Scientist: The target is a C_GCAxxG_C_C family protein from Oscillospiraceae, with this sequence: MNRYEEKARAYFLSGYNCAQAVFLAFAEESGLDKNITLKIASSFGGGMGRLKEVCGALSGGFMAMGLLQGYYDAEDKDAKAAHYDSVHDVGEAFRAEYKTLLCRELLPGQTDEFKRPCIDYVGCAARLVSEKLNLN

The starting binder is this nanobody: QVKLEESGGGLVQAGGSLRLSCAASGRTFSIGLMGWFRQTPGKERELVAAINWGLGITHYADSVKGRFTISRDNAKSTVYLQMNSLKPEDTAVYYCAAAIWDEDKTYWGPGTQVTVSS

In silico complex, binder last:
Amino acid sequence: MNRYEEKARAYFLSGYNCAQAVFLAFAEESGLDKNITLKIASSFGGGMGRLKEVCGALSGGFMAMGLLQGYYDAEDKDAKAAHYDSVHDVGEAFRAEYKTLLCRELLPGQTDEFKRPCIDYVGCAARLVSEKLNLN
Amino acid sequence: QVKLEESGGGLVQAGGSLRLSCAASGRTFSIGLMGWFRQTPGKERELVAAINWGLGITHYADSVKGRFTISRDNAKSTVYLQMNSLKPEDTAVYYCAAAIWDEDKTYWGPGTQVTVSS
């Protein structure tokens, strides 16, 4: 198990939401303030604040990809296209493993007792992002 | 409302197998997740295995991976736990649990005792 997957799983078990756990695992080496990292990711737990849309683990992974290798120049269409291709590849790899990106389909009827299965999604998202970014 | 009823518990020697069943009744079309928890005296309930009702995606505690298999029969509104290679530390009361769409409540069965002797 690579170190990013291990850290993300550990952060999730310590009580952070799935988006926070994945994003923090990558962001802690970036120099970004930990509290800012956690605040930015906080909205994406529960599939975007309990809307049960995109899985928070995947959202956290996408934030990490943006932080570490994202484009920022509004005029750079090639950088935008390349970044979207990378994000798309990670999303499709996740879908290949779990058949969906949506929280409501991954965890229908979400309760506190049934949140534990999200550790598998957290691990998968962290692994896929680390592999895509060639981190280990 | 969903009511859950477990069966299949009992006494078994280490290395043996048991199959637990949990039948759901009531608003069963609303079931999103079902699973098995276990509890020993003086400890908190722990998730053993869960299954996503629609997609069939399964989840297991690390302590049971490779030994236990969760499955479902949607037509019978029933979830099963096949427990192989049982160990004395698997001794616990096993509770069936369900979560339904649009509720923040976990429904619980009364529990079934599993005892694994050495």

Where does it sit?

Colleague: Every pose and outcome here comes from structure prediction, with nothing measured. Numbering runs sequentially along each chain, without an antibody scheme.

The site centres on a target loop bearing Pro108, Gly109, Thr111, Glu113 and Phe114. Binder residues from all three CDRs and the framework surround that phenylalanine, while CDR2 also reaches the target's helical Tyr98, Glu105, Asp120 and Tyr121. Each round makes replacements in the best binder so far, the parent, and is compared with it.

Scientist: What happens with Leu33Lys, Gly35Leu and His59Tyr?

Colleague: The variant ranks far lower, so the start remains the parent. In CDR1, Leu33 lay against target Leu107, Pro108 and Phe114, and Gly35 grazed Phe114. In CDR2, His59 hydrogen-bonded to target Asp120 and Tyr121. Now no reliable pose emerges. Charge and bulk beside the phenylalanine may be responsible, as may losing the histidine.

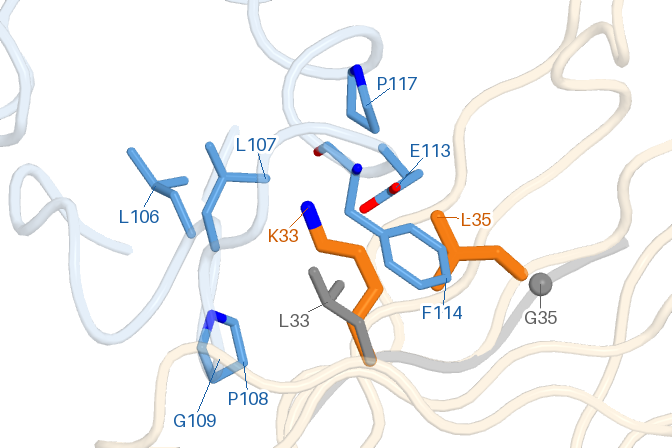
Leu33Lys and Gly35Leu on the parent's pose near target Pro108 and Phe114, with old side chains gray, new ones orange and target residues blue. The close-ups each come from a single predicted structure, whose polar contacts are dashed; the discussion ignores those that don't recur across predictions.

Scientist: And Leu55Ile, in CDR2?

Colleague: It ranks about level, and leucine stays. Leucine rested against target Glu105, whereas isoleucine makes a backbone hydrogen bond to target Lys99. Binder Asn52 loses its bond to target Leu106, and binder His59 fits less closely against target Asp120, so gains and losses may cancel.

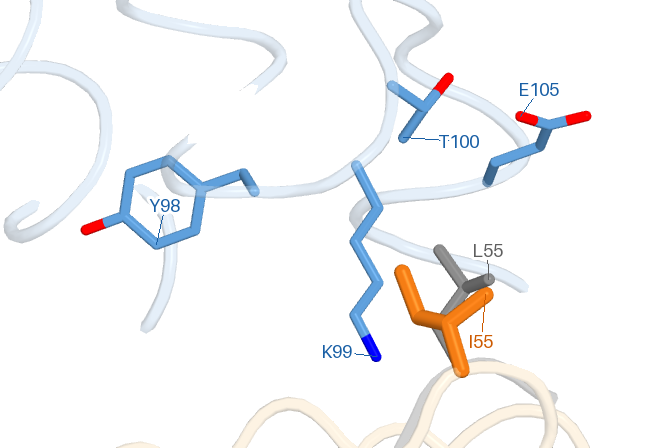
Leu55Ile beside target Tyr98, Lys99, Thr100 and Glu105.

Scientist: What about Asn52Ile with Ala99Ser?

Colleague: That pair ranks higher and is carried forward. In CDR2, Ile52 gives up asparagine's hydrogen bonds to the target backbone at Glu105 and Leu106 but stays against Pro108. In CDR3, Ser99 keeps alanine's contact with target Phe114 and adds a hydrogen bond to the Gly109 backbone. A nonpolar side chain suits a proline ring, and a small hydroxyl suits exposed backbone, so either could explain the gain.

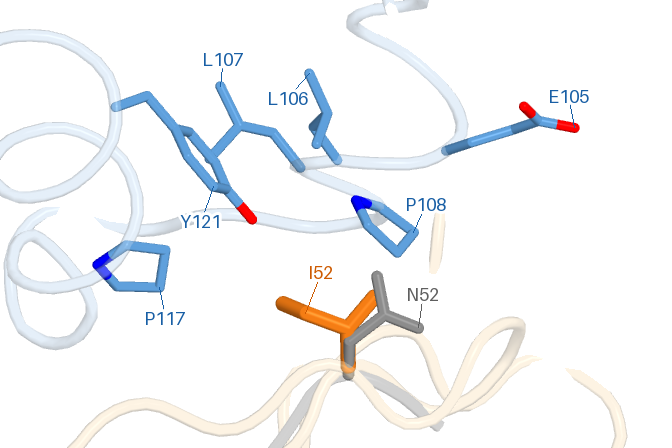
Asn52Ile among target Glu105, Leu106, Pro108 and Pro117.

Scientist: How does Thr106His fare?

Colleague: It ranks far lower and is dropped. This CDR3 threonine hydrogen-bonded to target Thr111 and Glu113 while touching Phe114. With histidine, the binder cannot be placed with confidence. Probably the larger ring cannot reproduce the short reach of threonine's hydroxyl.

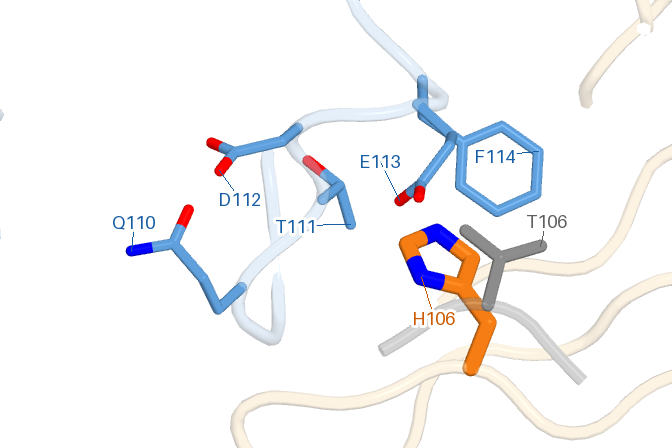
Thr106His beside target Thr111, Glu113 and Phe114.

Scientist: Suppose Met34Ala is combined with Leu55Trp?

Colleague: The result ranks far below the parent, with no dependable pose. Met34 in CDR1 only brushed target Phe114, while Leu55 lay along target Lys99, Thr100 and Glu105. Tryptophan may be too bulky there, or alanine may hollow out the nanobody's core, where residue 34 usually points.

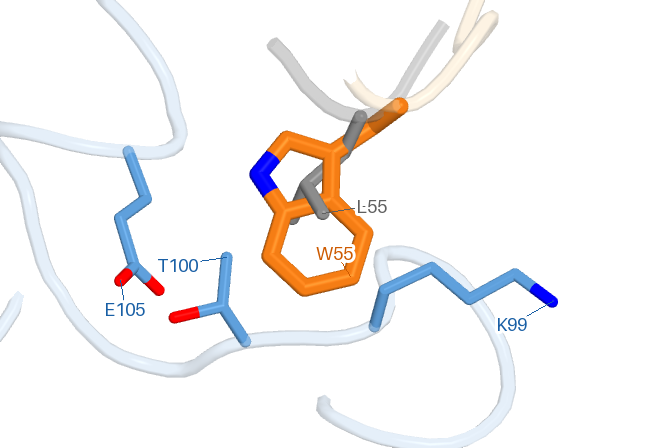
Leu55Trp near target Lys99, Thr100 and Glu105.

Scientist: What do His59Ser and Thr106Ile do?

Colleague: Together they rank far lower, and neither is kept. His59 nestled against target Tyr98 and Pro117 and bonded to Asp120 and Tyr121, a span serine is probably too short to cover. Isoleucine lacks the hydroxyl that Thr106 offered target Thr111 and Glu113. The new pose is too uncertain to show which loss matters more.

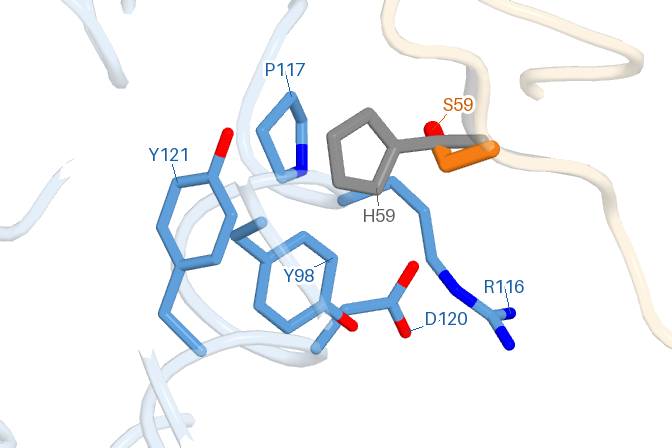
His59Ser on the parent's pose, with target Tyr98, Pro117, Asp120 and Tyr121.

Scientist: And Ile52Val with Leu55Asp?

Colleague: This variant ranks far lower and finds no convincing placement. Valine shortens the side chain that met target Pro108, and aspartate puts a negative charge where leucine touched target Glu105. Repulsion is plausible, though the pair doesn't isolate it.

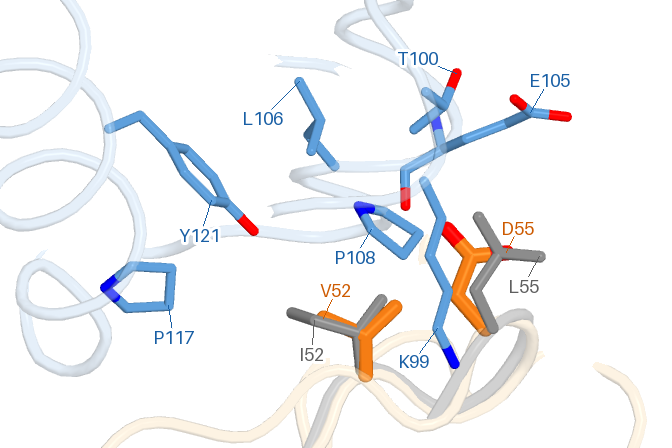
Ile52Val and Leu55Asp on the parent's pose, near target Lys99, Glu105 and Pro108.

Scientist: What does Gly32Asp do alone?

Colleague: It ranks far lower, so glycine stays. This CDR1 residue only skimmed target Pro108, yet aspartate leaves the pose unresolved. So slight a contact doesn't explain that. Perhaps the loop needs a backbone shape that glycine adopts most easily.

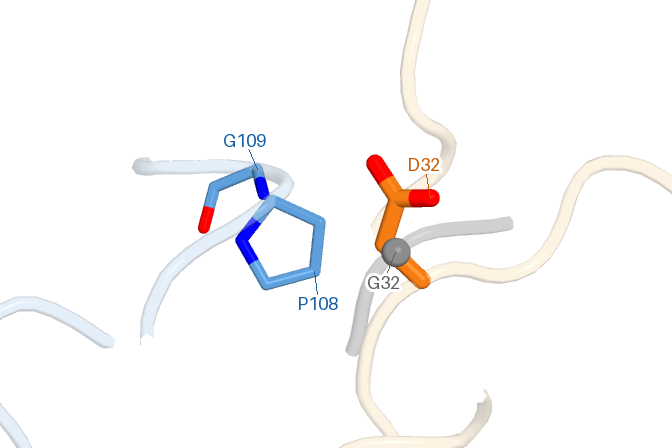
Gly32Asp next to target Pro108 and Gly109.

Scientist: How about Gly32Lys, Leu55Arg and Asp104Pro?

Colleague: The trio ranks far lower, without a trustworthy pose. It removes the glycine near target Pro108, puts a positive charge where Leu55 met target Lys99, and stiffens CDR3 where Asp104 grazed target Thr111. Any of these could be the cause.

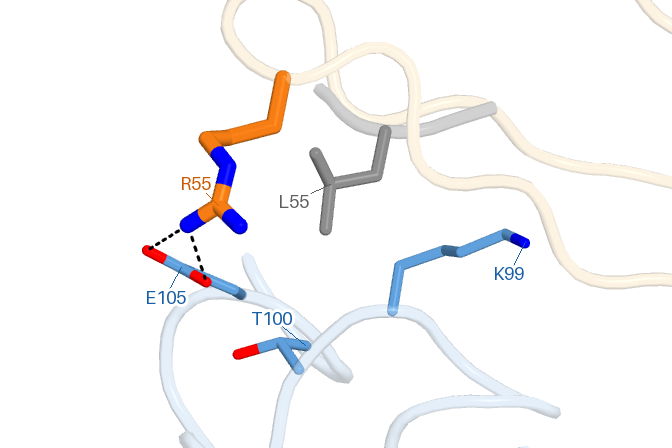
Leu55Arg alongside target Lys99, Thr100 and Glu105.

Scientist: What comes of Ser99Asn plus Thr106Tyr?

Colleague: A far lower rank, and the parent stands. Binder Ser99 bonded to target Gly109, and binder Thr106 to target Thr111 and Glu113, both right beside Phe114. Larger side chains may crowd that space, although there is no reliable pose to confirm it.

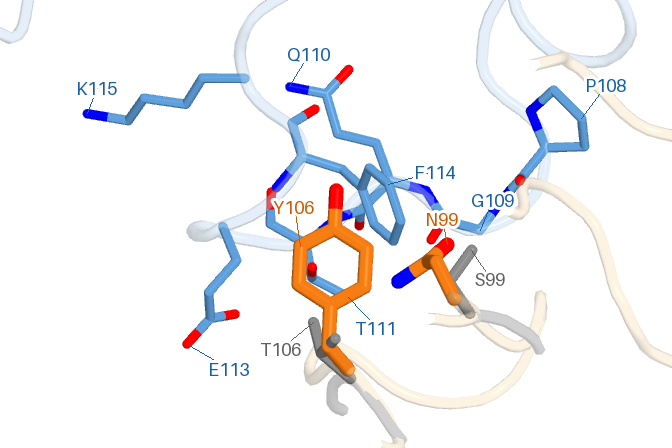
Thr106Tyr and Ser99Asn on the parent's pose, by target Gly109, Thr111, Glu113 and Phe114.

Scientist: And Leu33Ile, Leu55Tyr and Lys105Glu?

Colleague: They rank far lower, and the binder's placement is uncertain. Leu33 touched target Pro108, Gly109 and Phe114, Leu55 lay by target Lys99 and Thr100, and Lys105 in CDR3 hardly reached target Thr111. Altered branching, an added ring and a reversed charge arrive together, so their effects can't be separated.

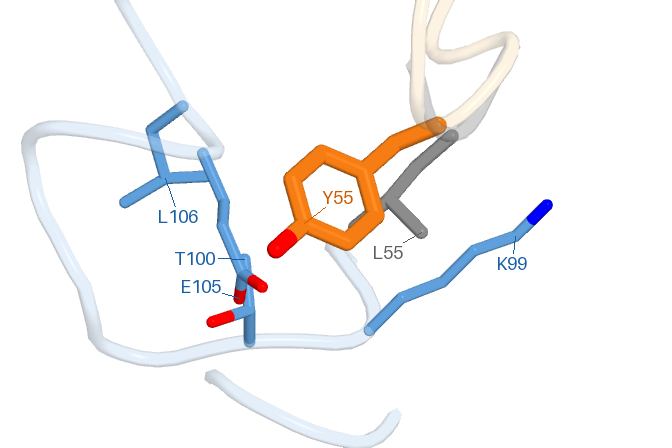
Leu55Tyr on the parent's pose, near target Lys99, Thr100 and Glu105.

Scientist: What about Asp104Arg, in CDR3?

Colleague: It ranks higher and becomes the parent. Aspartate had only glancing contact with target Thr111, and arginine merely brushes Gln110 and Thr111, so the contacts don't explain the gain. A positive charge may be more comfortable near the target's acidic Asp112 and Glu113.

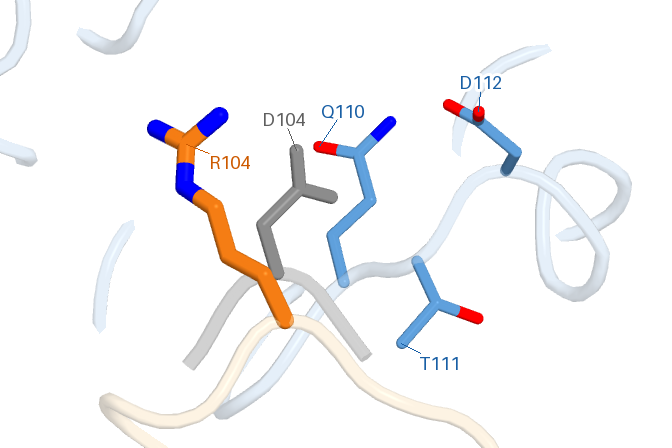
Asp104Arg near target Gln110, Thr111 and Asp112.

Scientist: How do Leu33Gln, Gly54Arg and Trp101Gln fare?

Colleague: The combination ranks higher, and all three are kept. Gln33 preserves leucine's contact with target Phe114 and adds hydrogen bonds to Gln110 and the Pro108 backbone. In CDR2, where Gly54 had no lasting contact, arginine forms a salt bridge with target Glu105. In CDR3, Gln101 settles against target Pro108, which the parent's tryptophan only grazed. The new polar pairings plausibly help, but no single replacement can take the credit.

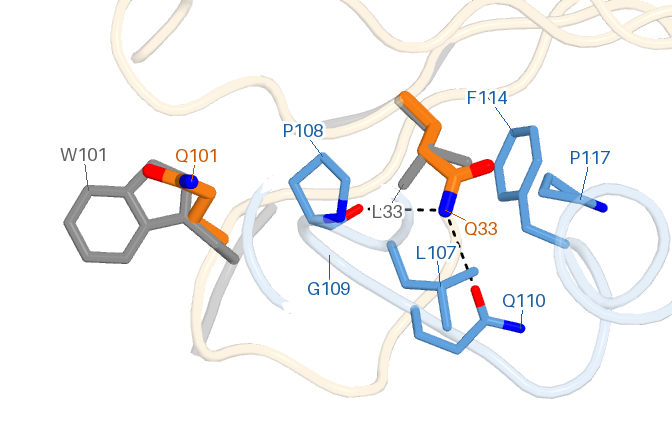
Leu33Gln and Trp101Gln around target Pro108, Gly109, Gln110 and Phe114.

Scientist: What happens with Gly32Phe?

Colleague: It ranks far lower and is discarded. Phenylalanine presses against target Pro108 and Gly109, which glycine scarcely reached. However, binder Gln33 loses its bond to the Pro108 backbone, and binder Ser99 its close fit against Gly109. The added contact seems to come at its neighbours' expense.

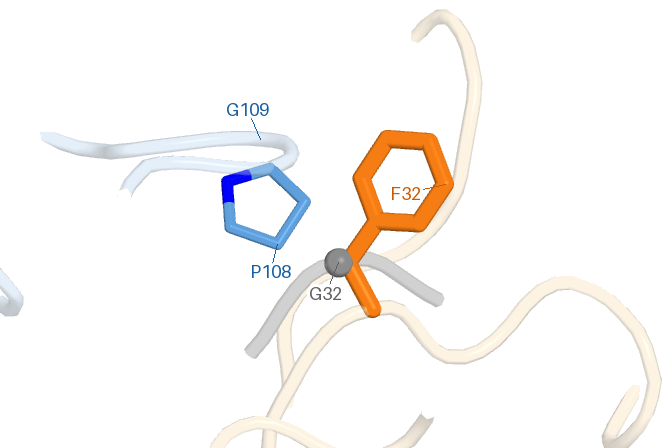
Gly32Phe beside target Pro108 and Gly109.

Scientist: And Gly32Ser with Arg54Pro?

Colleague: That variant also ranks far lower. Ser32 touches target Pro108, but binder Gln33 again loses its bond there, and binder Ser99 loosens against target Gly109. Proline forfeits the salt bridge to target Glu105, and binder Tyr60 loses a backbone bond to target Arg116. Both replacements may contribute.

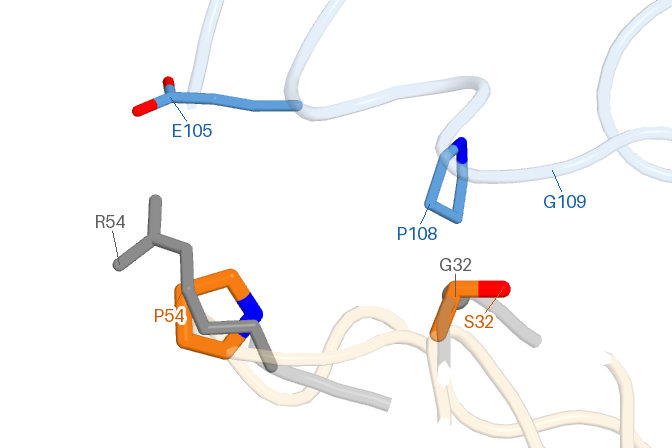
Gly32Ser and Arg54Pro with target Glu105, Pro108 and Gly109.

Scientist: What of Ala50Met, His59Asn and Gln101Phe?

Colleague: Against the parent, they rank far lower. Met50 in CDR2 adds target Pro117 to alanine's contact with Phe114. Asn59 still bonds to target Asp120 but loses histidine's contacts with Tyr98, Pro117 and Tyr121. Phe101 leaves target Pro108 and only skims Gly109, and binder Asp62 loses its salt bridge to target Arg116. The losses apparently outweigh what methionine adds.

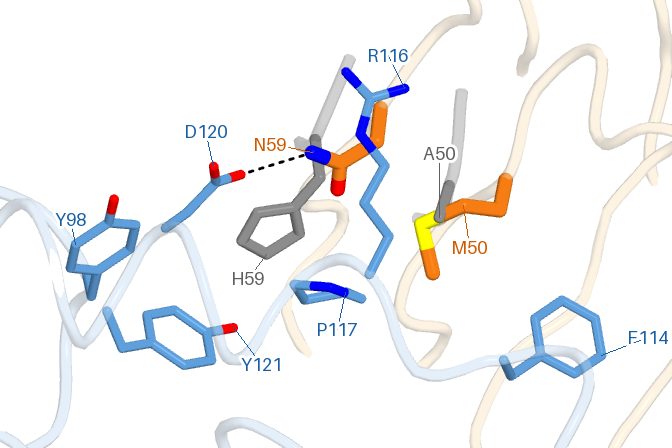
His59Asn and Ala50Met among target Tyr98, Phe114, Pro117, Asp120 and Tyr121.

Scientist: How about Gly32Leu, Gln33Met and Ile57Val?

Colleague: This set ranks lower, so the parent stays. Leu32 now leans on target Pro108, and Val57 in CDR2 keeps target Tyr98 while adding Lys99. Met33 touches target Pro108 and Phe114 but lacks glutamine's hydrogen bonds, and binder Ser99 loses its bond to target Gly109. Nonpolar contact seems a poor substitute for those bonds.

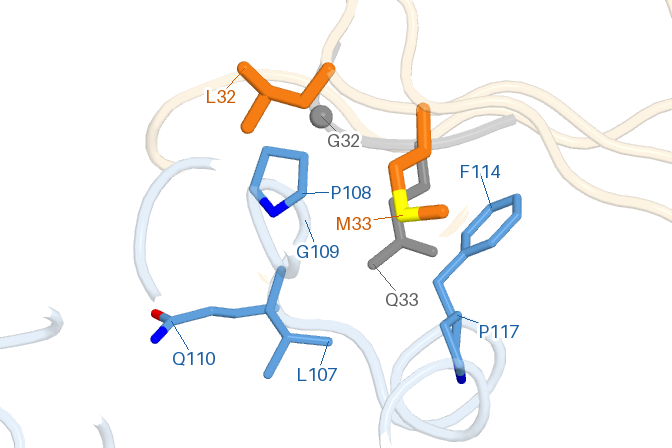
Gln33Met and Gly32Leu near target Pro108, Gly109, Gln110 and Phe114.

Scientist: And Ala97Lys, at the base of CDR3?

Colleague: It ranks far lower, and alanine is retained. Lysine keeps the contact with target Phe114 and gains a salt bridge to Glu113. But binder Thr106 loses its bond to target Thr111, binder Ser99 switches its bond from target Gly109 to Pro108, and binder Ile52 leaves target Pro117. The long side chain probably shifts the fit, and even a new backbone bond from binder Arg104 to target Gln110 doesn't compensate.

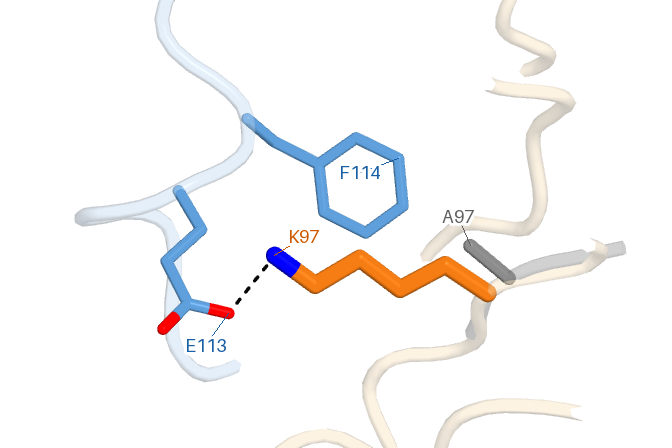
Ala97Lys beside target Glu113 and Phe114.

Scientist: Which design comes out on top?

Colleague: The one carrying Leu33Gln, Asn52Ile, Gly54Arg, Ala99Ser, Trp101Gln and Asp104Arg. It ranks far higher than the start and has a confidently predicted interface. Its sequence is: QVKLEESGGGLVQAGGSLRLSCAASGRTFSIGQMGWFRQTPGKERELVAAIIWRLGITHYADSVKGRFTISRDNAKSTVYLQMNSLKPEDTAVYYCAASIQDERKTYWGPGTQVTVSS

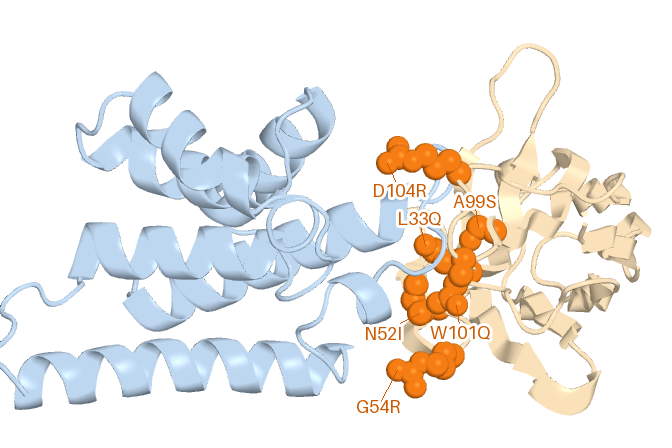
The whole final complex, with the target pale blue, the binder pale orange and side chains that differ from the start as orange spheres.

Scientist: So what does this target want from a binder?

Colleague: The predictions favor enclosing target Phe114 with binder Phe37 and small side chains at 50, 97, 99 and 106, while Gln33, Ser99 and Thr106 hydrogen-bond to the surrounding target loop. In CDR2, they favor a nonpolar Ile52 between target Pro108 and Pro117, Arg54 facing target Glu105, and His59 bridging target Asp120 and Tyr121. Binder position 55 accepts leucine or isoleucine, and 104 prefers arginine to aspartate. Several of these preferences rest on combined replacements, so they are tentative.

The clearest things to avoid are replacing binder Gly32, putting lysine at 97 and trading Thr106 for histidine. Aromatic or charged residues at 55 are also suspect, though they appear only in combinations. In these models, extra contact does not pay when it disturbs the hydrogen bonds to the target loop.